Minibinder design against a Peptidase MA-like domain-containing protein

Target, from unclassified Candidatus Omnitrophota: MRRLCGYTLAFAFLLYCPVRAWAQSGKSFLTQYATVYYSEDRDLDDFFWKLGGQKLEFTQDKELAKNRIDRLVNRVNLILDMWPKDFKIFIYVERGALQANKVAYYDEGAKAIHISVDYASDGVLAHEIAHAIINKYFSSPIPTKTKEILCQYVDEHLWRDY

Starting binder: RSRLIRELLKLLKELQKLQKNGNDESAEQEAQLMAQLDALADEFAASRDFSSSSSSRGGSDSEDEDDSFMRRFRRYRAS

All structures and rankings here are computed predictions about the interface, and none has been tested by experiment.

1. Problem: The starting binder is the first template, the design a variant must beat. Its Leu37, in helix 2, rests against target Pro143. What happens with glutamine in place of Leu37? Solution: The variant ranks far lower, with no reliable binding pose predicted. A polar amide is probably a poor partner for the nonpolar proline ring.

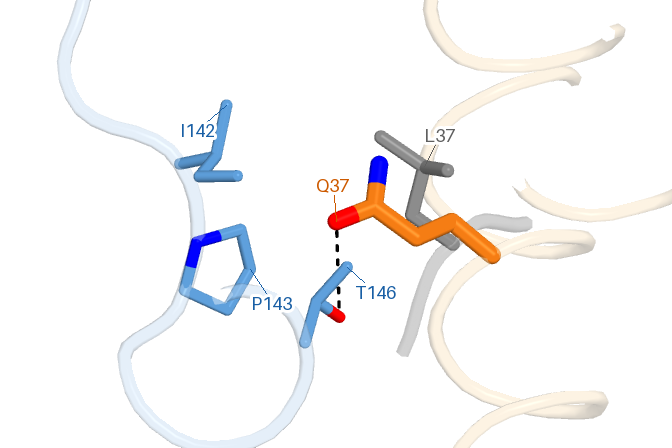
Glutamine (orange) in place of binder Leu37 (gray), with target Ile142, Pro143 and Thr146 (blue). Throughout, dashed lines are the polar contacts of just the one model drawn; the text counts only contacts that most of the models share.

2. Problem: Binder Glu63, in helix 3, and Arg75, in a loop, have no lasting contact with the target. What does alanine in place of each do? Solution: The ranking is about the same. The pose shifts, but neither alanine engages the target, so these charges appear dispensable.

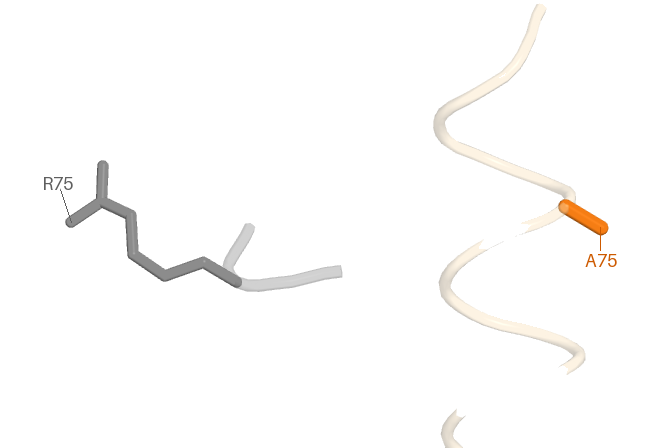
Alanine in place of binder Arg75, with the old binder laid onto the new pose and no target residue nearby.

3. Problem: Binder Ala78 lies in a loop, without a steady partner on the target. How does glycine in place of Ala78 fare? Solution: It ranks level with the template. The glycine finds no partner either. As the pose shifts, binder Gln19 gains a hydrogen bond to the backbone of target Ser140, while binder Arg48 loses its salt bridge to target Glu156.

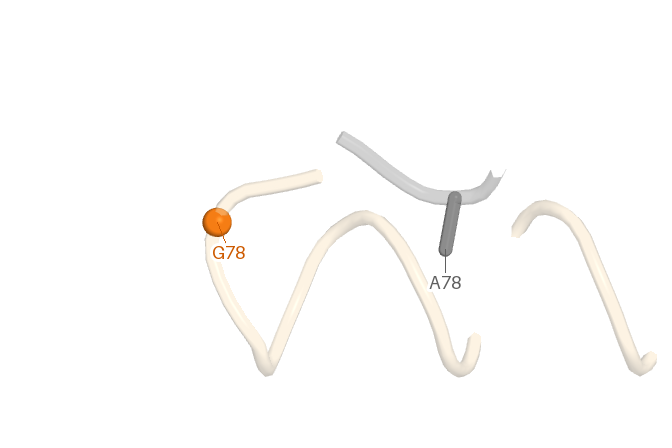
Glycine in place of binder Ala78, with the old binder laid onto the new pose and no target residue nearby.

4. Problem: Binder Arg77 is another loop residue with no regular target contact. What follows from methionine in place of Arg77? Solution: The ranking hardly moves, although the pose is different. Methionine also stays out of the interface, which may explain why losing the charge matters little.

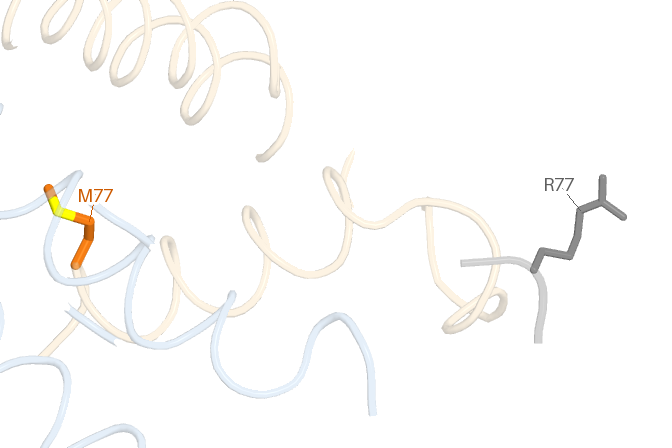
Methionine in place of binder Arg77, with the old binder laid onto the new pose and no target residue nearby.

5. Problem: Binder Leu8, in helix 1, grazes target Thr146 and Ile149, while Ala78 is free of the target. What about glycine in place of Leu8 and leucine in place of Ala78? Solution: The variant ranks about even. Neither new residue holds a contact, and the shifted pose adds a backbone hydrogen bond between binder Leu37 and target Thr146. Leu8 seems too peripheral to be missed.

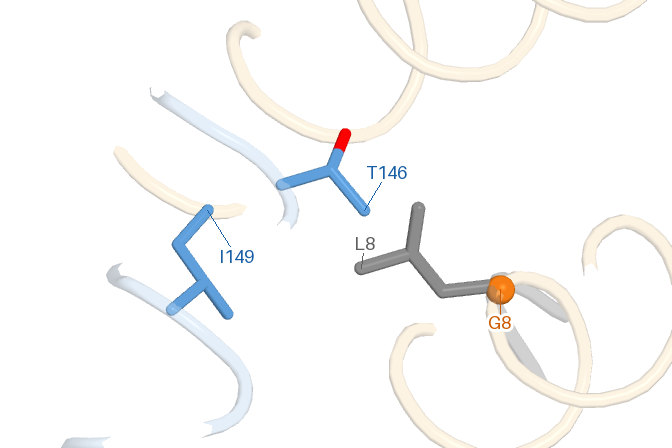
Glycine in place of binder Leu8, with target Thr146 and Ile149.

6. Problem: Binder Leu12, in helix 1, nestles among target Phe138, Ile142, Thr146 and Leu150. What is the effect of glutamine in place of Leu12? Solution: The ranking falls sharply, and no pose is predicted with confidence. Burying an amide in this largely hydrophobic patch would likely cost it its hydrogen bonds to water and offer little in return.

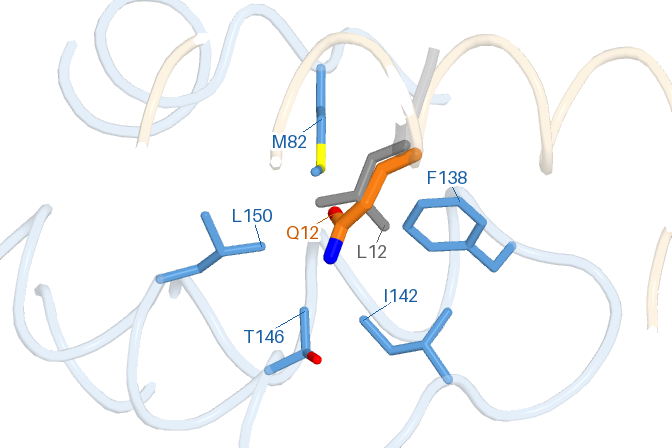
Glutamine in place of binder Leu12, with target Met82, Phe138, Ile142, Thr146 and Leu150.

7. Problem: Binder Leu9, in helix 1, brushes target Ile79, Leu80 and Leu150. Binder Asp42, in helix 2, forms a salt bridge with target Lys145, and binder Asp64 has no steady contact. How do valine in place of Leu9, asparagine in place of Asp42 and valine in place of Asp64 fare together? Solution: They rank lower. Neither valine engages the target, Asn42 offers Lys145 only a hydrogen bond, and the binder's Arg48 bridge is lost. The shorter reach at 9 or the missing charge at 42 could be responsible.

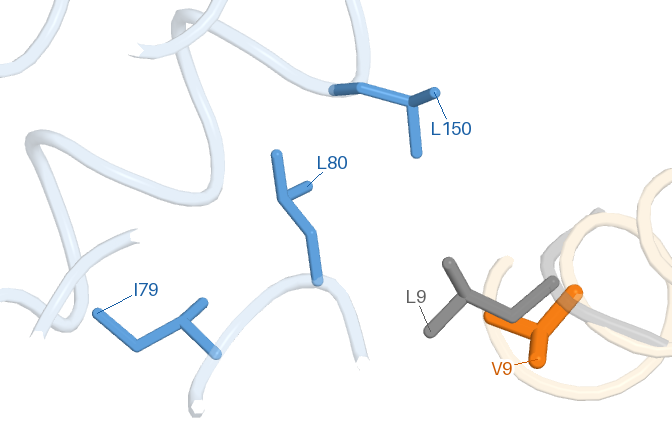
Valine in place of binder Leu9, with target Ile79, Leu80 and Leu150.

8. Problem: Binder Leu37 meets target Pro143, whereas the binder's loop residues Ser55 and Ala78 lack stable contacts. What comes of histidine in place of Leu37, glutamine in place of Ser55 and leucine in place of Ala78? Solution: This variant ranks much lower and has no dependable pose. Histidine is the likeliest cause, since another polar residue at 37 had this effect alone and Leu78 was tolerated in variant 5.

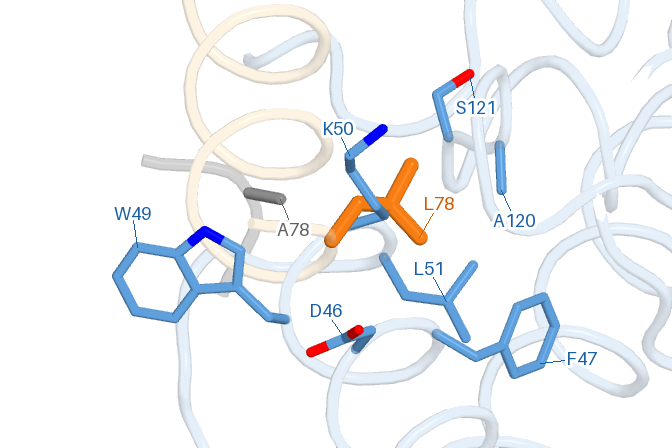
Leucine in place of binder Ala78, with the variant laid onto the earlier pose near target Phe47, Trp49, Lys50 and Leu51.

9. Problem: Binder Leu9 only skims target Ile79, Leu80 and Leu150. What does phenylalanine in place of Leu9 do? Solution: It ranks higher and becomes the template. The ring lies against target Leu80, Leu150 and Tyr153, apparently filling hydrophobic space that leucine could not. The gain comes even though, in the shifted pose, binder Leu12 leaves target Ile142 and binder Lys13 keeps only its salt bridge to target Asp81.

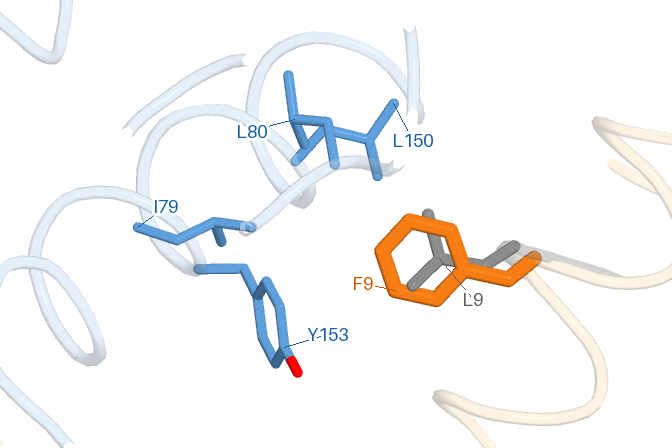
Phenylalanine in place of binder Leu9, with target Ile79, Leu80, Leu150 and Tyr153.

10. Problem: Binder Gln19, in helix 1, lies against target Phe138 and Ser139 and hydrogen-bonds to Ser139 and Ser140. Binder Phe69, in helix 3, has no steady contact. How do aspartate in place of Gln19 and lysine in place of Phe69 compare? Solution: The pair ranks lower. Asp19 holds only Ser139, and Lys69 finds no partner. Binder Met34 leaves target Ile142, though binder Arg1 gains a salt bridge to target Glu156. Aspartate's shorter reach may contribute, but the two mutations cannot be separated.

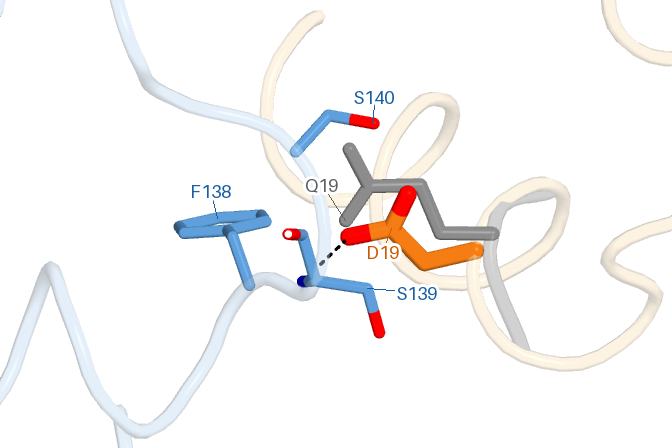
Aspartate in place of binder Gln19, with target Phe138, Ser139 and Ser140.

11. Problem: In the template's helix 1, Leu8 touches target Leu150, Gln16 leans on target Tyr137 and Phe138, and Gln19 spans target Phe138 to Ser140. What about methionine in place of Leu8, isoleucine in place of Gln16 and aspartate in place of Gln19? Solution: The ranking is essentially unchanged, and the template stays. Met8 meets target Ile149, Ile16 keeps both aromatic neighbours, and Asp19 hydrogen-bonds to Ser139. Binder Leu37 moves from target Pro143 to Thr146. Either aspartate costs little here or the other mutations offset it.

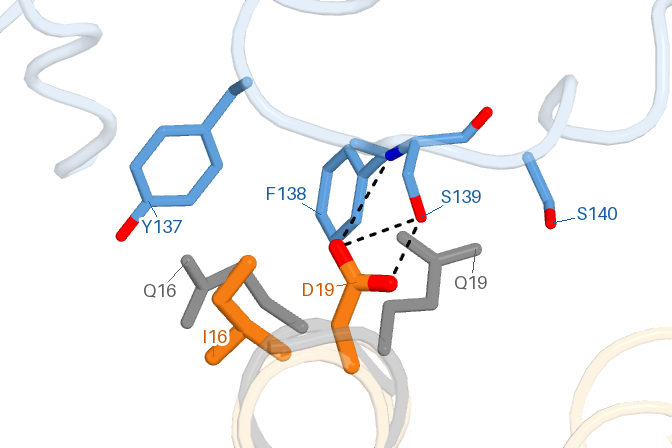
Aspartate in place of binder Gln19 and isoleucine in place of Gln16, with target Tyr137, Phe138, Ser139 and Ser140.

12. Problem: Binder Phe9 sits against target Leu80, Leu150 and Tyr153, binder Lys13 pairs with target Asp81, and binder Glu30, in helix 2, hydrogen-bonds to target Ser140. What happens with tryptophan in place of Phe9, isoleucine in place of Lys13 and tyrosine in place of Glu30? Solution: The variant ranks far below the template. Trp9 retains only Leu80, Ile13 has no partner, and Tyr30 merely grazes target Ser140 and Pro141. Binder Gln19 also loses hydrogen bonds to the serines. Tryptophan may be too bulky, but the lost polar contacts could matter as much.

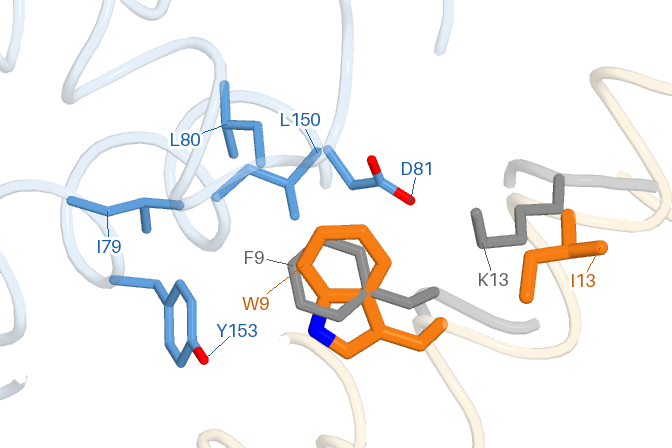
Tryptophan in place of binder Phe9 and isoleucine in place of Lys13, with target Ile79, Leu80, Asp81, Leu150 and Tyr153.

13. Problem: In helix 1, binder Ile5 contacts target Tyr153 and binder Leu8 contacts target Leu150. How do methionine in place of Ile5 and isoleucine in place of Leu8 fare? Solution: Together they rank higher, giving a new template. Met5 reaches both Ile149 and Tyr153 of the target, Ile8 turns to Ile149, and binder Leu12 regains target Ile142. Fuller coverage of this hydrophobic helix face is a plausible reason, though neither mutation is tested alone.

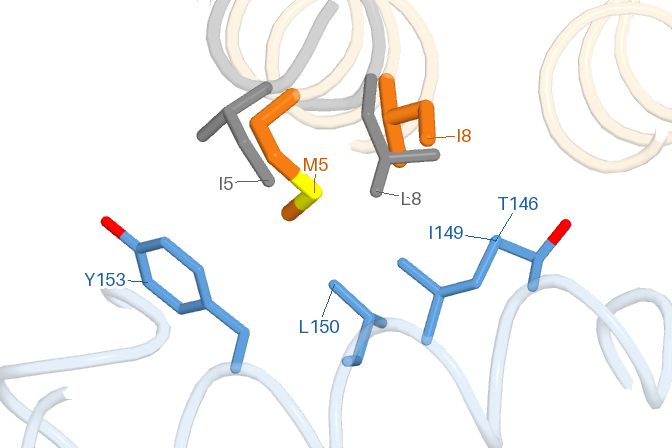
Methionine in place of binder Ile5 and isoleucine in place of Leu8, with target Thr146, Ile149, Leu150 and Tyr153.

14. Problem: Binder Leu15 and Gln19 both touch target Phe138, Gln19 also hydrogen-bonds to target Ser139 and Ser140, and binder Leu37 covers target Pro143. What follows from phenylalanine in place of Leu15, isoleucine in place of Gln19 and alanine in place of Leu37? Solution: The ranking drops steeply. Phe15 spreads over target Phe138, Ser140 and Ile142, but Ile19 cannot make glutamine's hydrogen bonds, and Ala37 only brushes target Thr146. Binder Glu30 also lets go of Ser140. The added nonpolar contact probably cannot repay the losses at the serines and the proline.

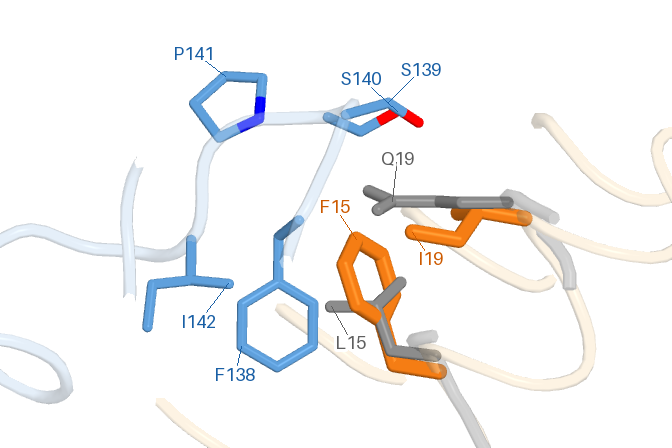
Isoleucine in place of binder Gln19 and phenylalanine in place of Leu15, with target Phe138, Ser139, Ser140, Pro141 and Ile142.

15. Problem: In helix 2, binder Leu37 rests on target Pro143 and binder Ala41 on target Lys145. What do proline in place of Leu37 and valine in place of Ala41 do? Solution: They rank far lower, with no trustworthy pose. Proline removes the leucine side chain and likely disrupts the helix, while branched valine may crowd Lys145. Either could contribute.

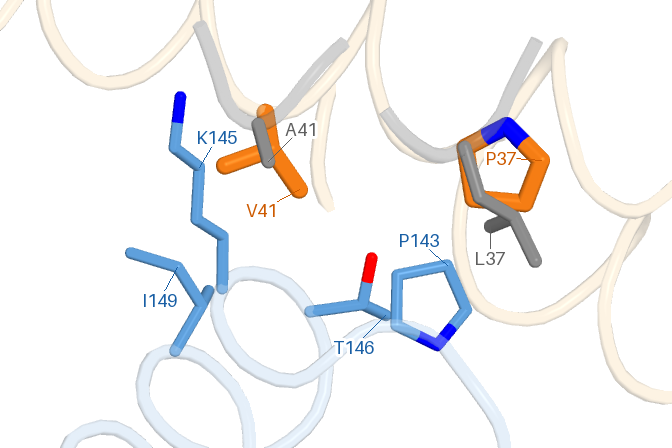
Valine in place of binder Ala41 and proline in place of Leu37, with target Pro143, Lys145, Thr146 and Ile149.

16. Problem: Binder Arg1, at the chain's start, has no steady contact. Binder Gln16 leans on target Tyr137 and Phe138, and binder Asp38, in helix 2, on target Pro143. What about methionine in place of Arg1, lysine in place of Gln16 and glutamate in place of Asp38? Solution: This variant ranks higher and takes over as the template. Met1 settles against target Tyr153, Lys16 lies along Tyr137 and hydrogen-bonds to its backbone, and Glu38 stays on Pro143. Binder Leu37 adds packing and a backbone hydrogen bond with target Thr146, while binder Ile8 leaves target Ile149. The new contacts plausibly explain the gain, but no single mutation can be credited.

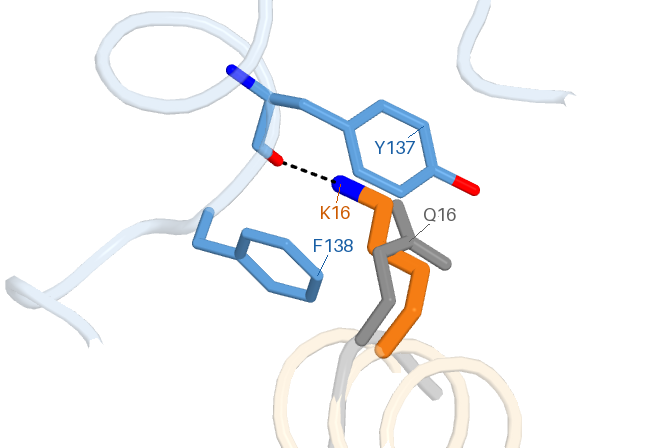
Lysine in place of binder Gln16, with target Tyr137 and Phe138.

17. Problem: Binder Phe73, in helix 3, has no lasting target contact. How does leucine in place of Phe73 compare? Solution: It ranks about the same. In a shifted pose, leucine touches target Val103, but this contact outside the main site seems to add little.

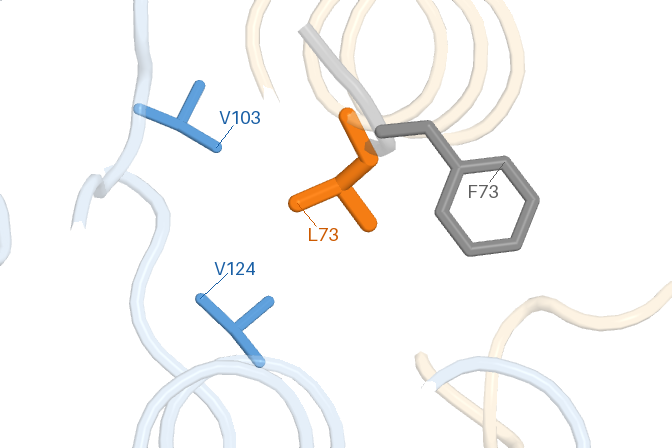
Leucine in place of binder Phe73, with the old binder laid onto the new pose near target Val103 and Val124.

18. Problem: Binder Ala39, in helix 2, and Tyr76, in a loop, both lack steady contacts. What comes of glutamate in place of Ala39 and arginine in place of Tyr76? Solution: The ranking holds level, so the template stays. The pose differs, yet neither new charge finds a regular partner, which probably explains the small effect.

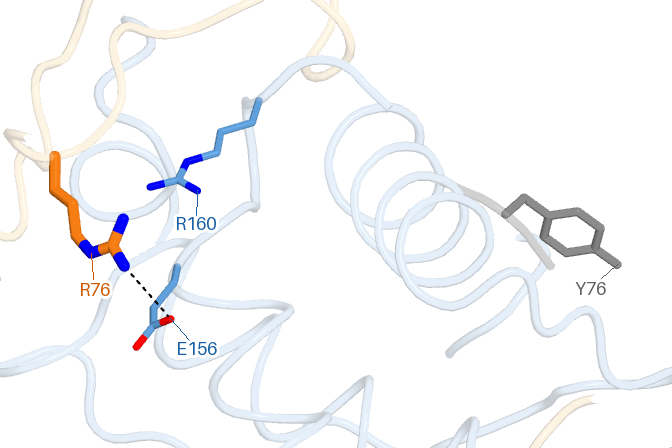
Arginine in place of binder Tyr76, with the old binder laid onto the new pose near target Glu156 and Arg160.

The best design is variant 16, which ranks far higher than the starting binder and has a confidently predicted interface. It carries forward Phe9 from variant 9, Met5 and Ile8 from variant 13, and its own Met1, Lys16 and Glu38.

Final binder: MSRLMREIFKLLKELKKLQKNGNDESAEQEAQLMAQLEALADEFAASRDFSSSSSSRGGSDSEDEDDSFMRRFRRYRAS

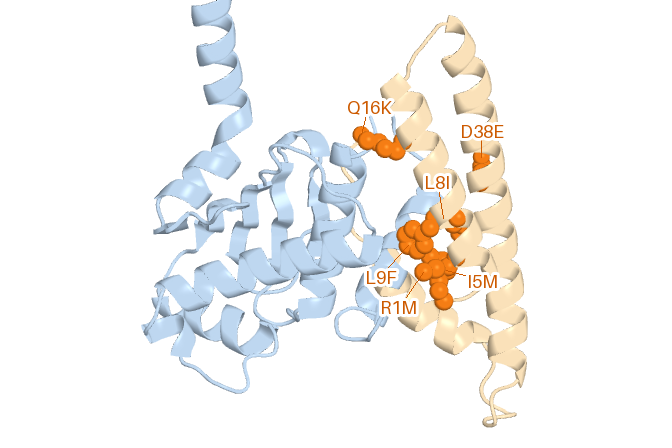
The final complex, with the target pale blue, the binder pale orange and side chains that differ from the start as orange spheres.

The predictions favor a hydrophobic core built from binder helices 1 and 2. Leucine at 12 suits target Phe138, Ile142 and Leu150, and leucine at 37 suits target Pro143 and Thr146. Glutamine at either position is enough to lose a confident pose, and every variant that replaces Leu37 ranks far lower. Phenylalanine at 9, against target Leu80, Leu150 and Tyr153, is the one gain traced to a single mutation. Methionines at 1 and 5 extend this surface along target Tyr153 and Ile149, although both arrive with other changes. Binder Leu15, Met34 and Phe44 complete the nonpolar contacts.

Around the core, the predictions favor polar partners: binder Lys13 for target Asp81, Asp42 for target Lys145, Lys16 for the backbone of target Tyr137, and Gln19 and Glu30 for the target's Ser139 and Ser140 loop. This evidence is weaker because it comes from combined mutations. Position 8 is tolerant, and mutations confined to helix 3 and the tail leave the ranking about the same. The changes to avoid are polar residues at 12 or 37 and, less certainly, alanine or proline at 37, valine or tryptophan at 9, and nonpolar replacements for the side chains that bond to the serine loop.